The binder covers a patch of the YchJ-like middle NTF2-like domain-containing protein, a bacterial target, where a helix and neighboring strands offer nonpolar side chains bordered by charged and polar ones. All structures and binding outcomes here are computed, with nothing measured experimentally.

Target sequence: MNCPCGNSQQSYETCCKKFHEGTPPSTAIELMRSRYSAYALKNADYIMDTTHPKSPYFEKKRTRWKHAILMFCNQNTFNQLEILDYGENWVHFKAYVSDFVLNEKSTFEKINQRWFYLKGELSQKATNPG

Starting minibinder, 93 residues: MSQEEEEKNLKELLKALKKVVKEVGDDIDAVLEVFKKYHDEKFKDSVFAKLNMSRIKVYIIDLVIESGDFSEEEEKEIFDEVLEKFKKWKASQ

Folding the sequences together gives this model.
Amino acid sequence: MNCPCGNSQQSYETCCKKFHEGTPPSTAIELMRSRYSAYALKNADYIMDTTHPKSPYFEKKRTRWKHAILMFCNQNTFNQLEILDYGENWVHFKAYVSDFVLNEKSTFEKINQRWFYLKGELSQKATNPG
Amino acid sequence: MSQEEEEKNLKELLKALKKVVKEVGDDIDAVLEVFKKYHDEKFKDSVFAKLNMSRIKVYIIDLVIESGDFSEEEEKEIFDEVLEKFKKWKASQ
């Protein structure tokens, strides 16, 4: 079975499983791919554990945060991940989630040899005409 | 609308939800009317809103539960009522 992150058609076993089991990702791209797989596999603990403490998305109330992540995972399908560009501490990607596309430039920070998700900037704005 | 503006709108919504729950407690309909107003004015059809909907639902549930001294059974009823009302509201969109 291909890994949900779509990396070179690798299986989950040879791609993201090691990161979910405790091996720290070596790059921001590896972290980003492993977090996408975690969403697809409903691994909320991995999402929380790899979110930077200073992230605007970090929640101090872990139980509430976990429930919100699981609700999001249960209400969506994670169809495809497409890497558009990247640098040392950022990744620009399209994630195909249910019936919408998340076009995001994510930034990351490394603390004590471990990468953390910091924040995301959506490339495309809401289309709600006023 | 910029993402910075959407983030500001989300923060304002969460503050408004906290305020209304302090005023009305477990009056879930009153709390949801605040959400519906902000959604109609600020978030309609936005990817940002879709990404944050689960967070908003759980925040409402937590605020209502924290506003009183509820049994485990009552907390489950609150959880189910909020989700059912969101489902009905979504179906009417």

The binder's third helix makes most of the contact, running from the target's strand residues Phe100, Leu102 and Leu122, past Phe72 and Met71, to Arg64. Each candidate mutates the incumbent, the best design so far, and is compared with it. Mutated residues always belong to the binder, and the partners they touch to the target.

The first candidate, Lys44Ile + Ser46Pro, alters two loop residues with no steady target contact. Predicted affinity decreases sharply, and the binder cannot be placed reliably. Contacts offer no explanation, though both replacements could restrict the loop leading into the third helix.

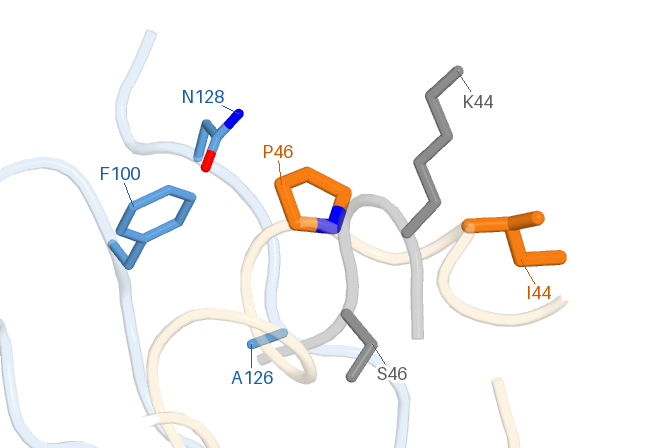
Ser46Pro + Lys44Ile with target Phe100, Ala126 and Asn128; in close-ups, old side chains are gray, new ones orange and target residues blue. Only one of the repeated predictions is pictured each time, with dashes for its possible hydrogen bonds; the text counts only contacts that most of the models share.

Lys57Ala + Leu83Val shortens two residues resting on the target's Met71; the lysine also hydrogen-bonds to Gln75. The pair is predicted to stabilize the complex and becomes the incumbent. Ala57 keeps the Met71 contact without the hydrogen bond, while Val83 only grazes Met71 and binder Phe79 leaves it. Less crowding may help, but neither mutation is tested alone.

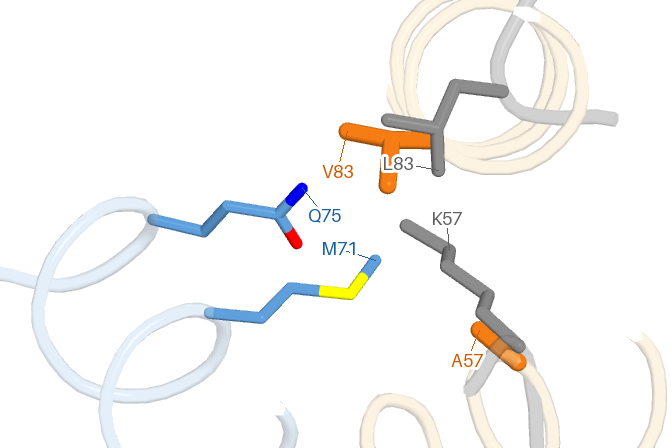
Lys57Ala + Leu83Val with target Met71 and Gln75.

Ser54Tyr replaces a small third-helix residue that nestles against Ala68, Met71 and Phe72 and hydrogen-bonds to the Phe72 backbone. It comes out behind in the prediction. Tyrosine reaches Gln75 but loses that bond, and binder Ala57 and Val58 let go of Met71 and His67, respectively. The ring may wedge the helices apart.

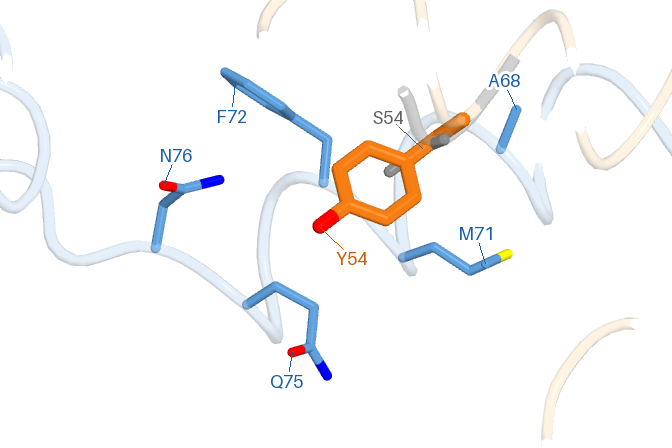
Ser54Tyr with target Ala68, Met71, Phe72, Gln75 and Asn76.

Ser2Ala + Asp62Met changes a residue skimming Gln124 and an aspartate salt-bridged to Arg64. This is predicted to be very damaging, leaving the binding geometry uncertain. Methionine cannot complement arginine's charge, a likely but unisolated cause.

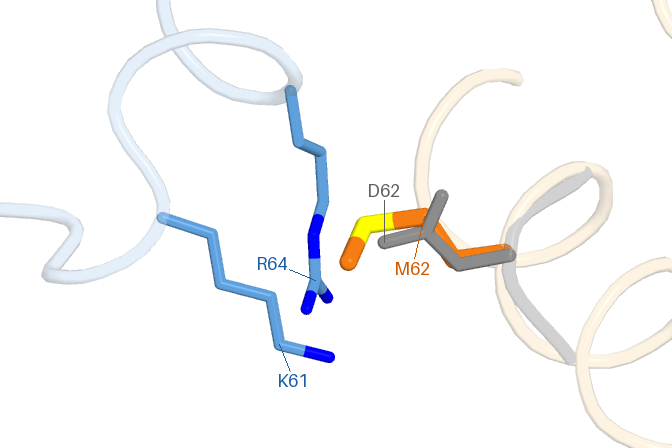
Asp62Met, overlaid on the earlier design's pose, with target Lys61 and Arg64.

Phe48Lys + Lys50Gly alters third-helix residues lying against Leu122 and Phe100, respectively. Binding is predicted to diminish greatly, and no dependable arrangement emerges. Lysine brings charge to a nonpolar contact, while glycine removes a side chain and tends to loosen helices.

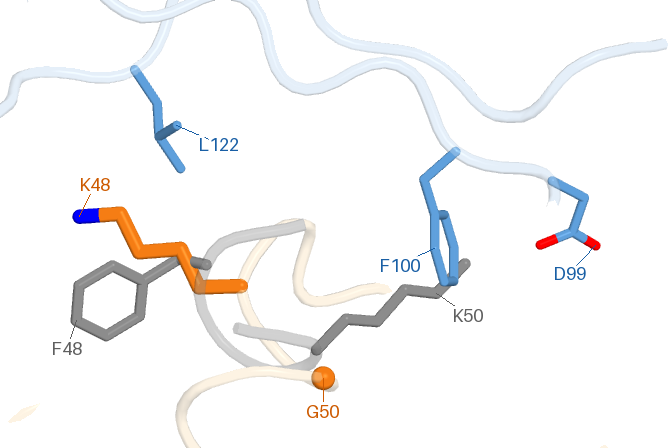
Lys50Gly + Phe48Lys with target Asp99, Phe100 and Leu122.

Ser54Asn revisits the serine bonded to the target's Phe72 backbone. Predicted affinity decreases steeply, with no trustworthy placement. Since both asparagine and tyrosine can hydrogen-bond, the likelier requirement is serine's small size and geometry.

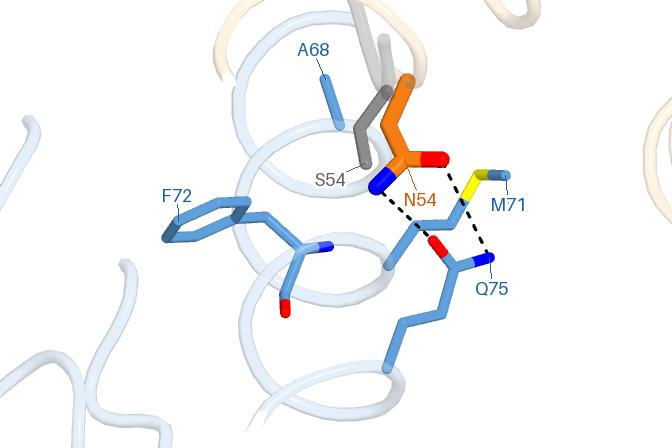
Ser54Asn with target Ala68, Met71, Phe72 and Gln75.

Val58Ala trims the valine seated among the target's Arg64, His67 and Ala68. The change is predicted to destabilize the complex, and the binder's position becomes unclear. A lone methyl group probably underfills this site.

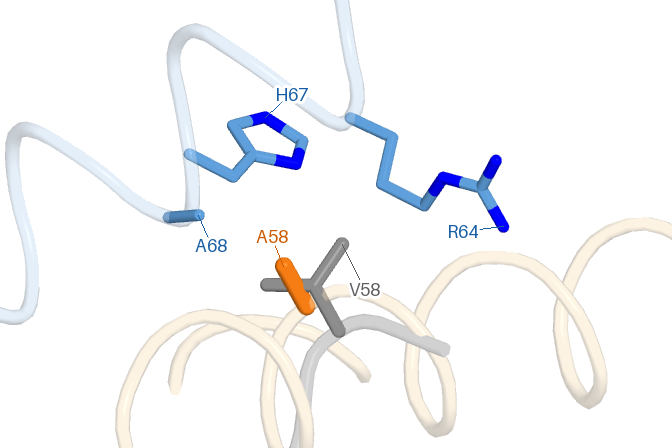
Val58Ala with target Arg64, His67 and Ala68.

Ser54Val + Val58Glu changes both of these residues facing the target helix. The candidate comes out far behind in the prediction, without a convincing docking. Valine lacks serine's hydroxyl, and glutamate may bury a charge near Ala68; either could be responsible.

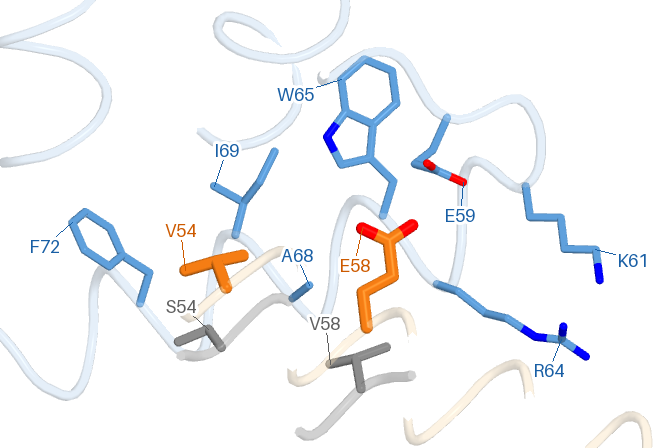
Val58Glu + Ser54Val amid target residues including Arg64, Ala68 and Phe72.

Lys50Ile swaps out the lysine lying on the target's Phe100. It is predicted to be highly damaging, and the complex is poorly defined. Lysine's long, flexible chain may cover the ring in a way that branched isoleucine cannot.

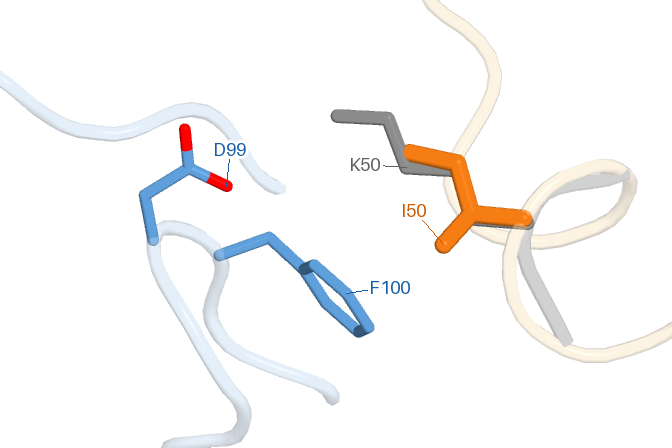
Lys50Ile with target Asp99 and Phe100.

Phe48Asp + Val58Phe alters the contact with Leu122 and the seat beside Ala68. Predicted affinity decreases markedly, and no reliable complex results. Aspartate is a poor partner for leucine, and phenylalanine may overfill valine's place.

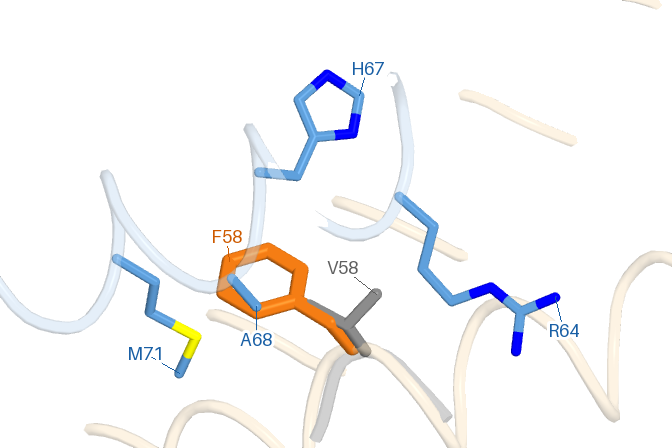
Val58Phe, overlaid on the earlier design's pose, with target Arg64, His67, Ala68 and Met71.

Phe48Leu + Leu51Phe exchanges the residue on Leu122 with one lodged among Phe72, Phe100, Leu102 and Leu122. The swap is predicted to destabilize the complex severely, leaving its structure in doubt. Both residues remain hydrophobic, so shape probably matters here.

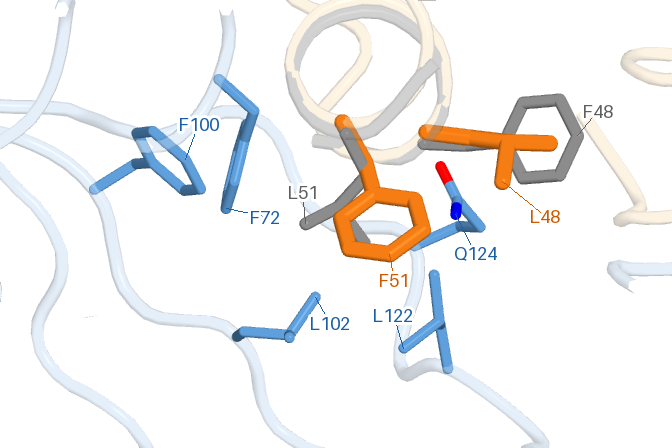
Leu51Phe + Phe48Leu with target Phe72, Phe100, Leu102, Leu122 and Gln124.

Arg55Gln + Phe86Tyr changes an arginine salt-bridged to Glu59 and a fourth-helix ring brushing Met71. A large loss of binding is predicted, with no settled orientation. Losing the positive charge or adding a hydroxyl near methionine could each contribute.

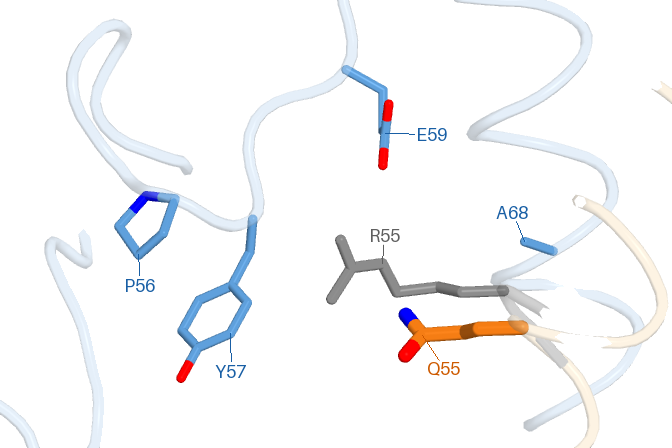
Arg55Gln, overlaid on the earlier design's pose, with target Pro56, Tyr57, Glu59 and Ala68.

Glu7Asp + Glu66Leu replaces a first-helix residue grazing the target's Tyr57 and another salt-bridged to Lys61. The prediction puts it far behind and cannot place it with confidence. Leucine's inability to pair with lysine is one possible reason.

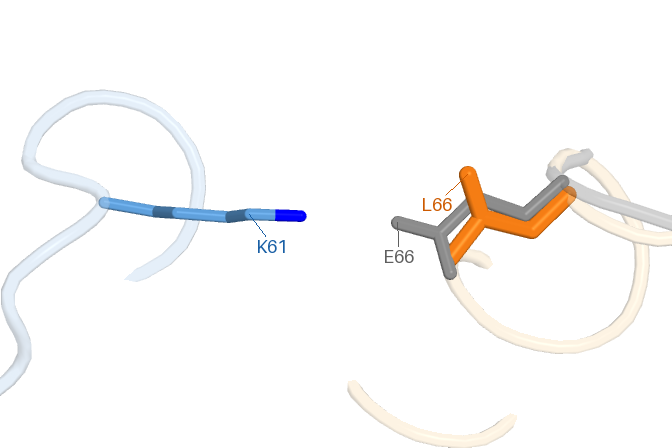
Glu66Leu, overlaid on the earlier design's pose, with target Lys61.

Met1Leu + Val58Asp changes the N-terminal residue, in faint contact with Gln124, and the valine beside Arg64, His67 and Ala68. Predicted affinity decreases heavily, and the docking is unreliable. Despite the nearby arginine, this site seems to suit a compact nonpolar residue better than an acid.

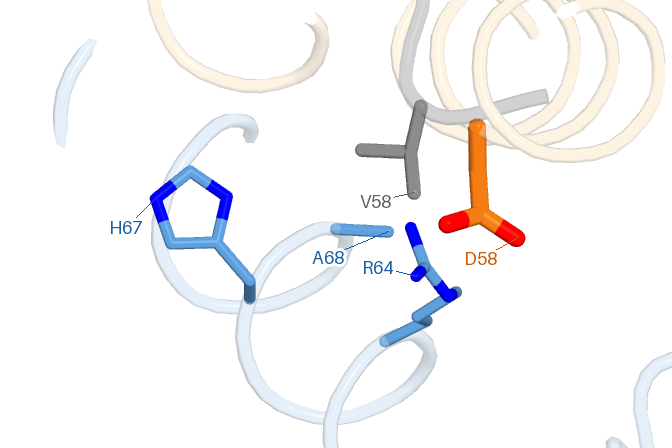
Val58Asp with target Arg64, His67 and Ala68.

Glu7Trp + Arg55Lys revisits the light contact with the target's Tyr57 and the salt bridge to Glu59. The pair is predicted to be tolerated, roughly matching the incumbent without replacing it. Trp7 settles against Pro56 and Tyr57, while Lys55 loses the bridge and only skims Tyr57 and Ala68. The gain and loss may cancel.

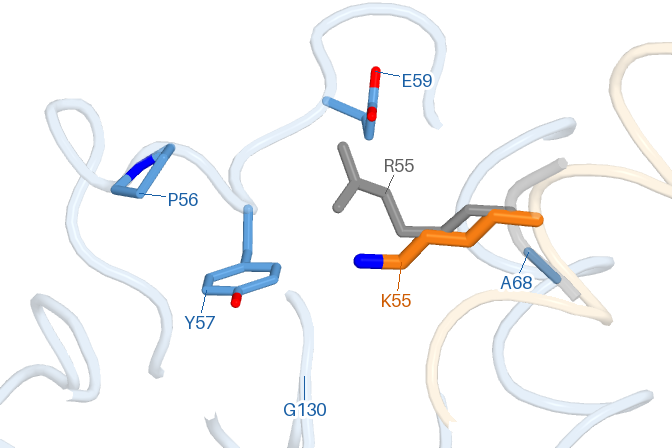
Arg55Lys with target residues including Pro56, Tyr57, Glu59 and Ala68.

Met53Tyr + Lys87Arg changes a third-helix residue with no steady target contact and a fourth-helix lysine that just reaches Gln75. It is predicted to boost binding and becomes the incumbent. Tyr53 still has no steady partner, but Arg87 lies against Gln75 and binder Lys90 hydrogen-bonds to it. Binder Ser54 shifts its backbone partner from Phe72 to Ala68. Better coverage of Gln75 may explain the pair's gain.

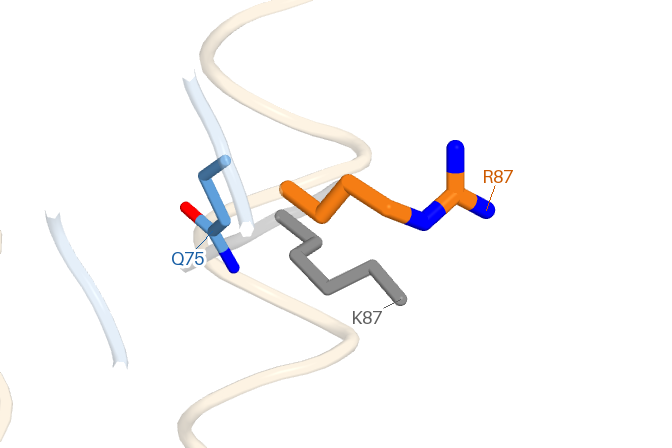
Lys87Arg with target Gln75.

Leu51Tyr + Arg87Lys alters the leucine among Phe72, Phe100, Leu102 and Leu122 and reverts the arginine on Gln75. This is predicted to be strongly damaging. Tyr51 misses Phe100, Lys87 only brushes Gln75, and binder Ser54 no longer rests on Ala68. As with phenylalanine, a ring may fit poorly at position 51, though the reversion could share responsibility.

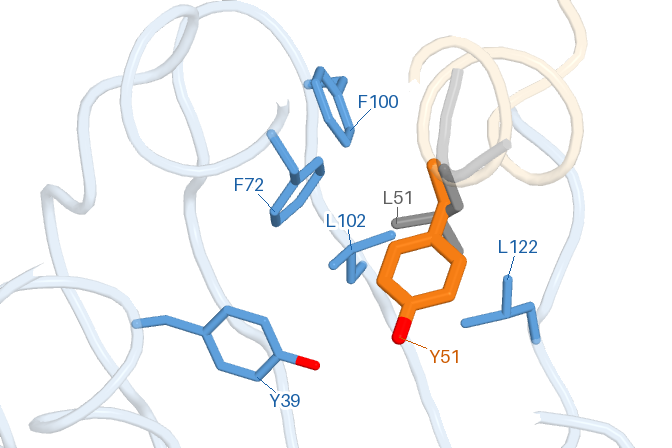
Leu51Tyr with target Tyr39, Phe72, Phe100, Leu102 and Leu122.

Glu66Gln + Arg87Ala changes a glutamate now only grazing Lys61 and the arginine on Gln75. It comes out behind in the prediction. Gln66 keeps its faint contact, but Ala87 hardly reaches Gln75 and binder Lys90 loses its hydrogen bond there, again suggesting that covering Gln75 helps.

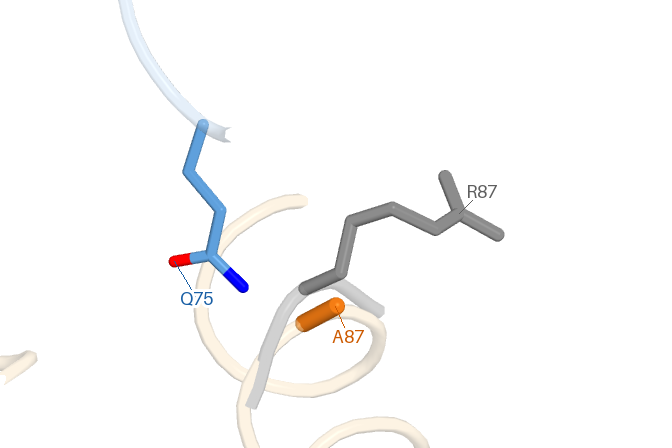
Arg87Ala with target Gln75.

Ala49Leu enlarges a third-helix residue with no steady target contact. Predicted affinity increases greatly, making this the incumbent. Leu49 has no steady partner either, yet binder Tyr53 now lies against Met71 and Phe72 and hydrogen-bonds to Gln75, while Lys90 gives up its earlier bond to that residue. The effect is presumably indirect, perhaps through packing within the binder that repositions Tyr53.

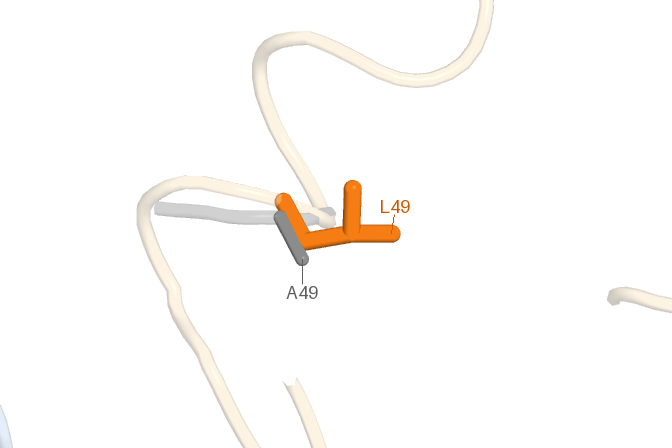
Ala49Leu, with no target residue near enough to be drawn.

The best design overall carries Ala49Leu + Met53Tyr + Lys57Ala + Leu83Val + Lys87Arg. It comes out far ahead of the start in the prediction, with a confidently modelled interface.

Final sequence: MSQEEEEKNLKELLKALKKVVKEVGDDIDAVLEVFKKYHDEKFKDSVFLKLNYSRIAVYIIDLVIESGDFSEEEEKEIFDEVVEKFRKWKASQ

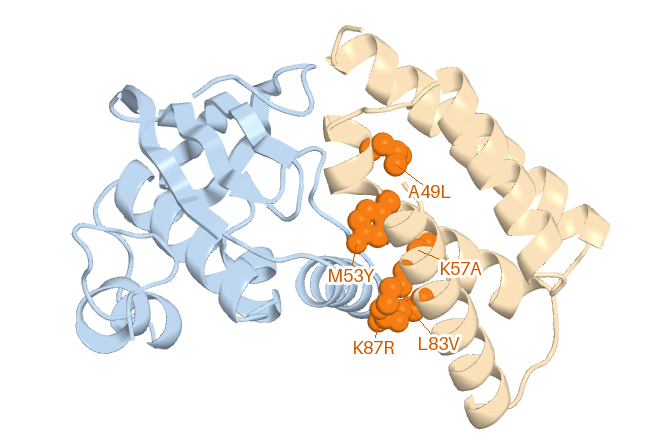
The final complex, with the target pale blue, the binder pale orange and side chains that differ from the start as orange spheres.

For this target, the predictions favor a binder helix with closely fitted side chains: Leu51 in the hydrophobic cluster around Phe72, the long Lys50 over Phe100, the small Ser54 against the target helix, and the compact Val58 beside Ala68. Around the target's Met71 and Gln75, they favor Tyr53 and Arg87, the shortened Ala57 and Val83, and Leu49 as apparent indirect support. Keeping binder Asp62 opposite Arg64, a positive residue at 55 near Glu59, and Phe48 also looks prudent, although these positions are only changed alongside others. The predictions disfavor rings at binder position 51, enlarging 54, branching at 50, and shrinking, enlarging or charging 58.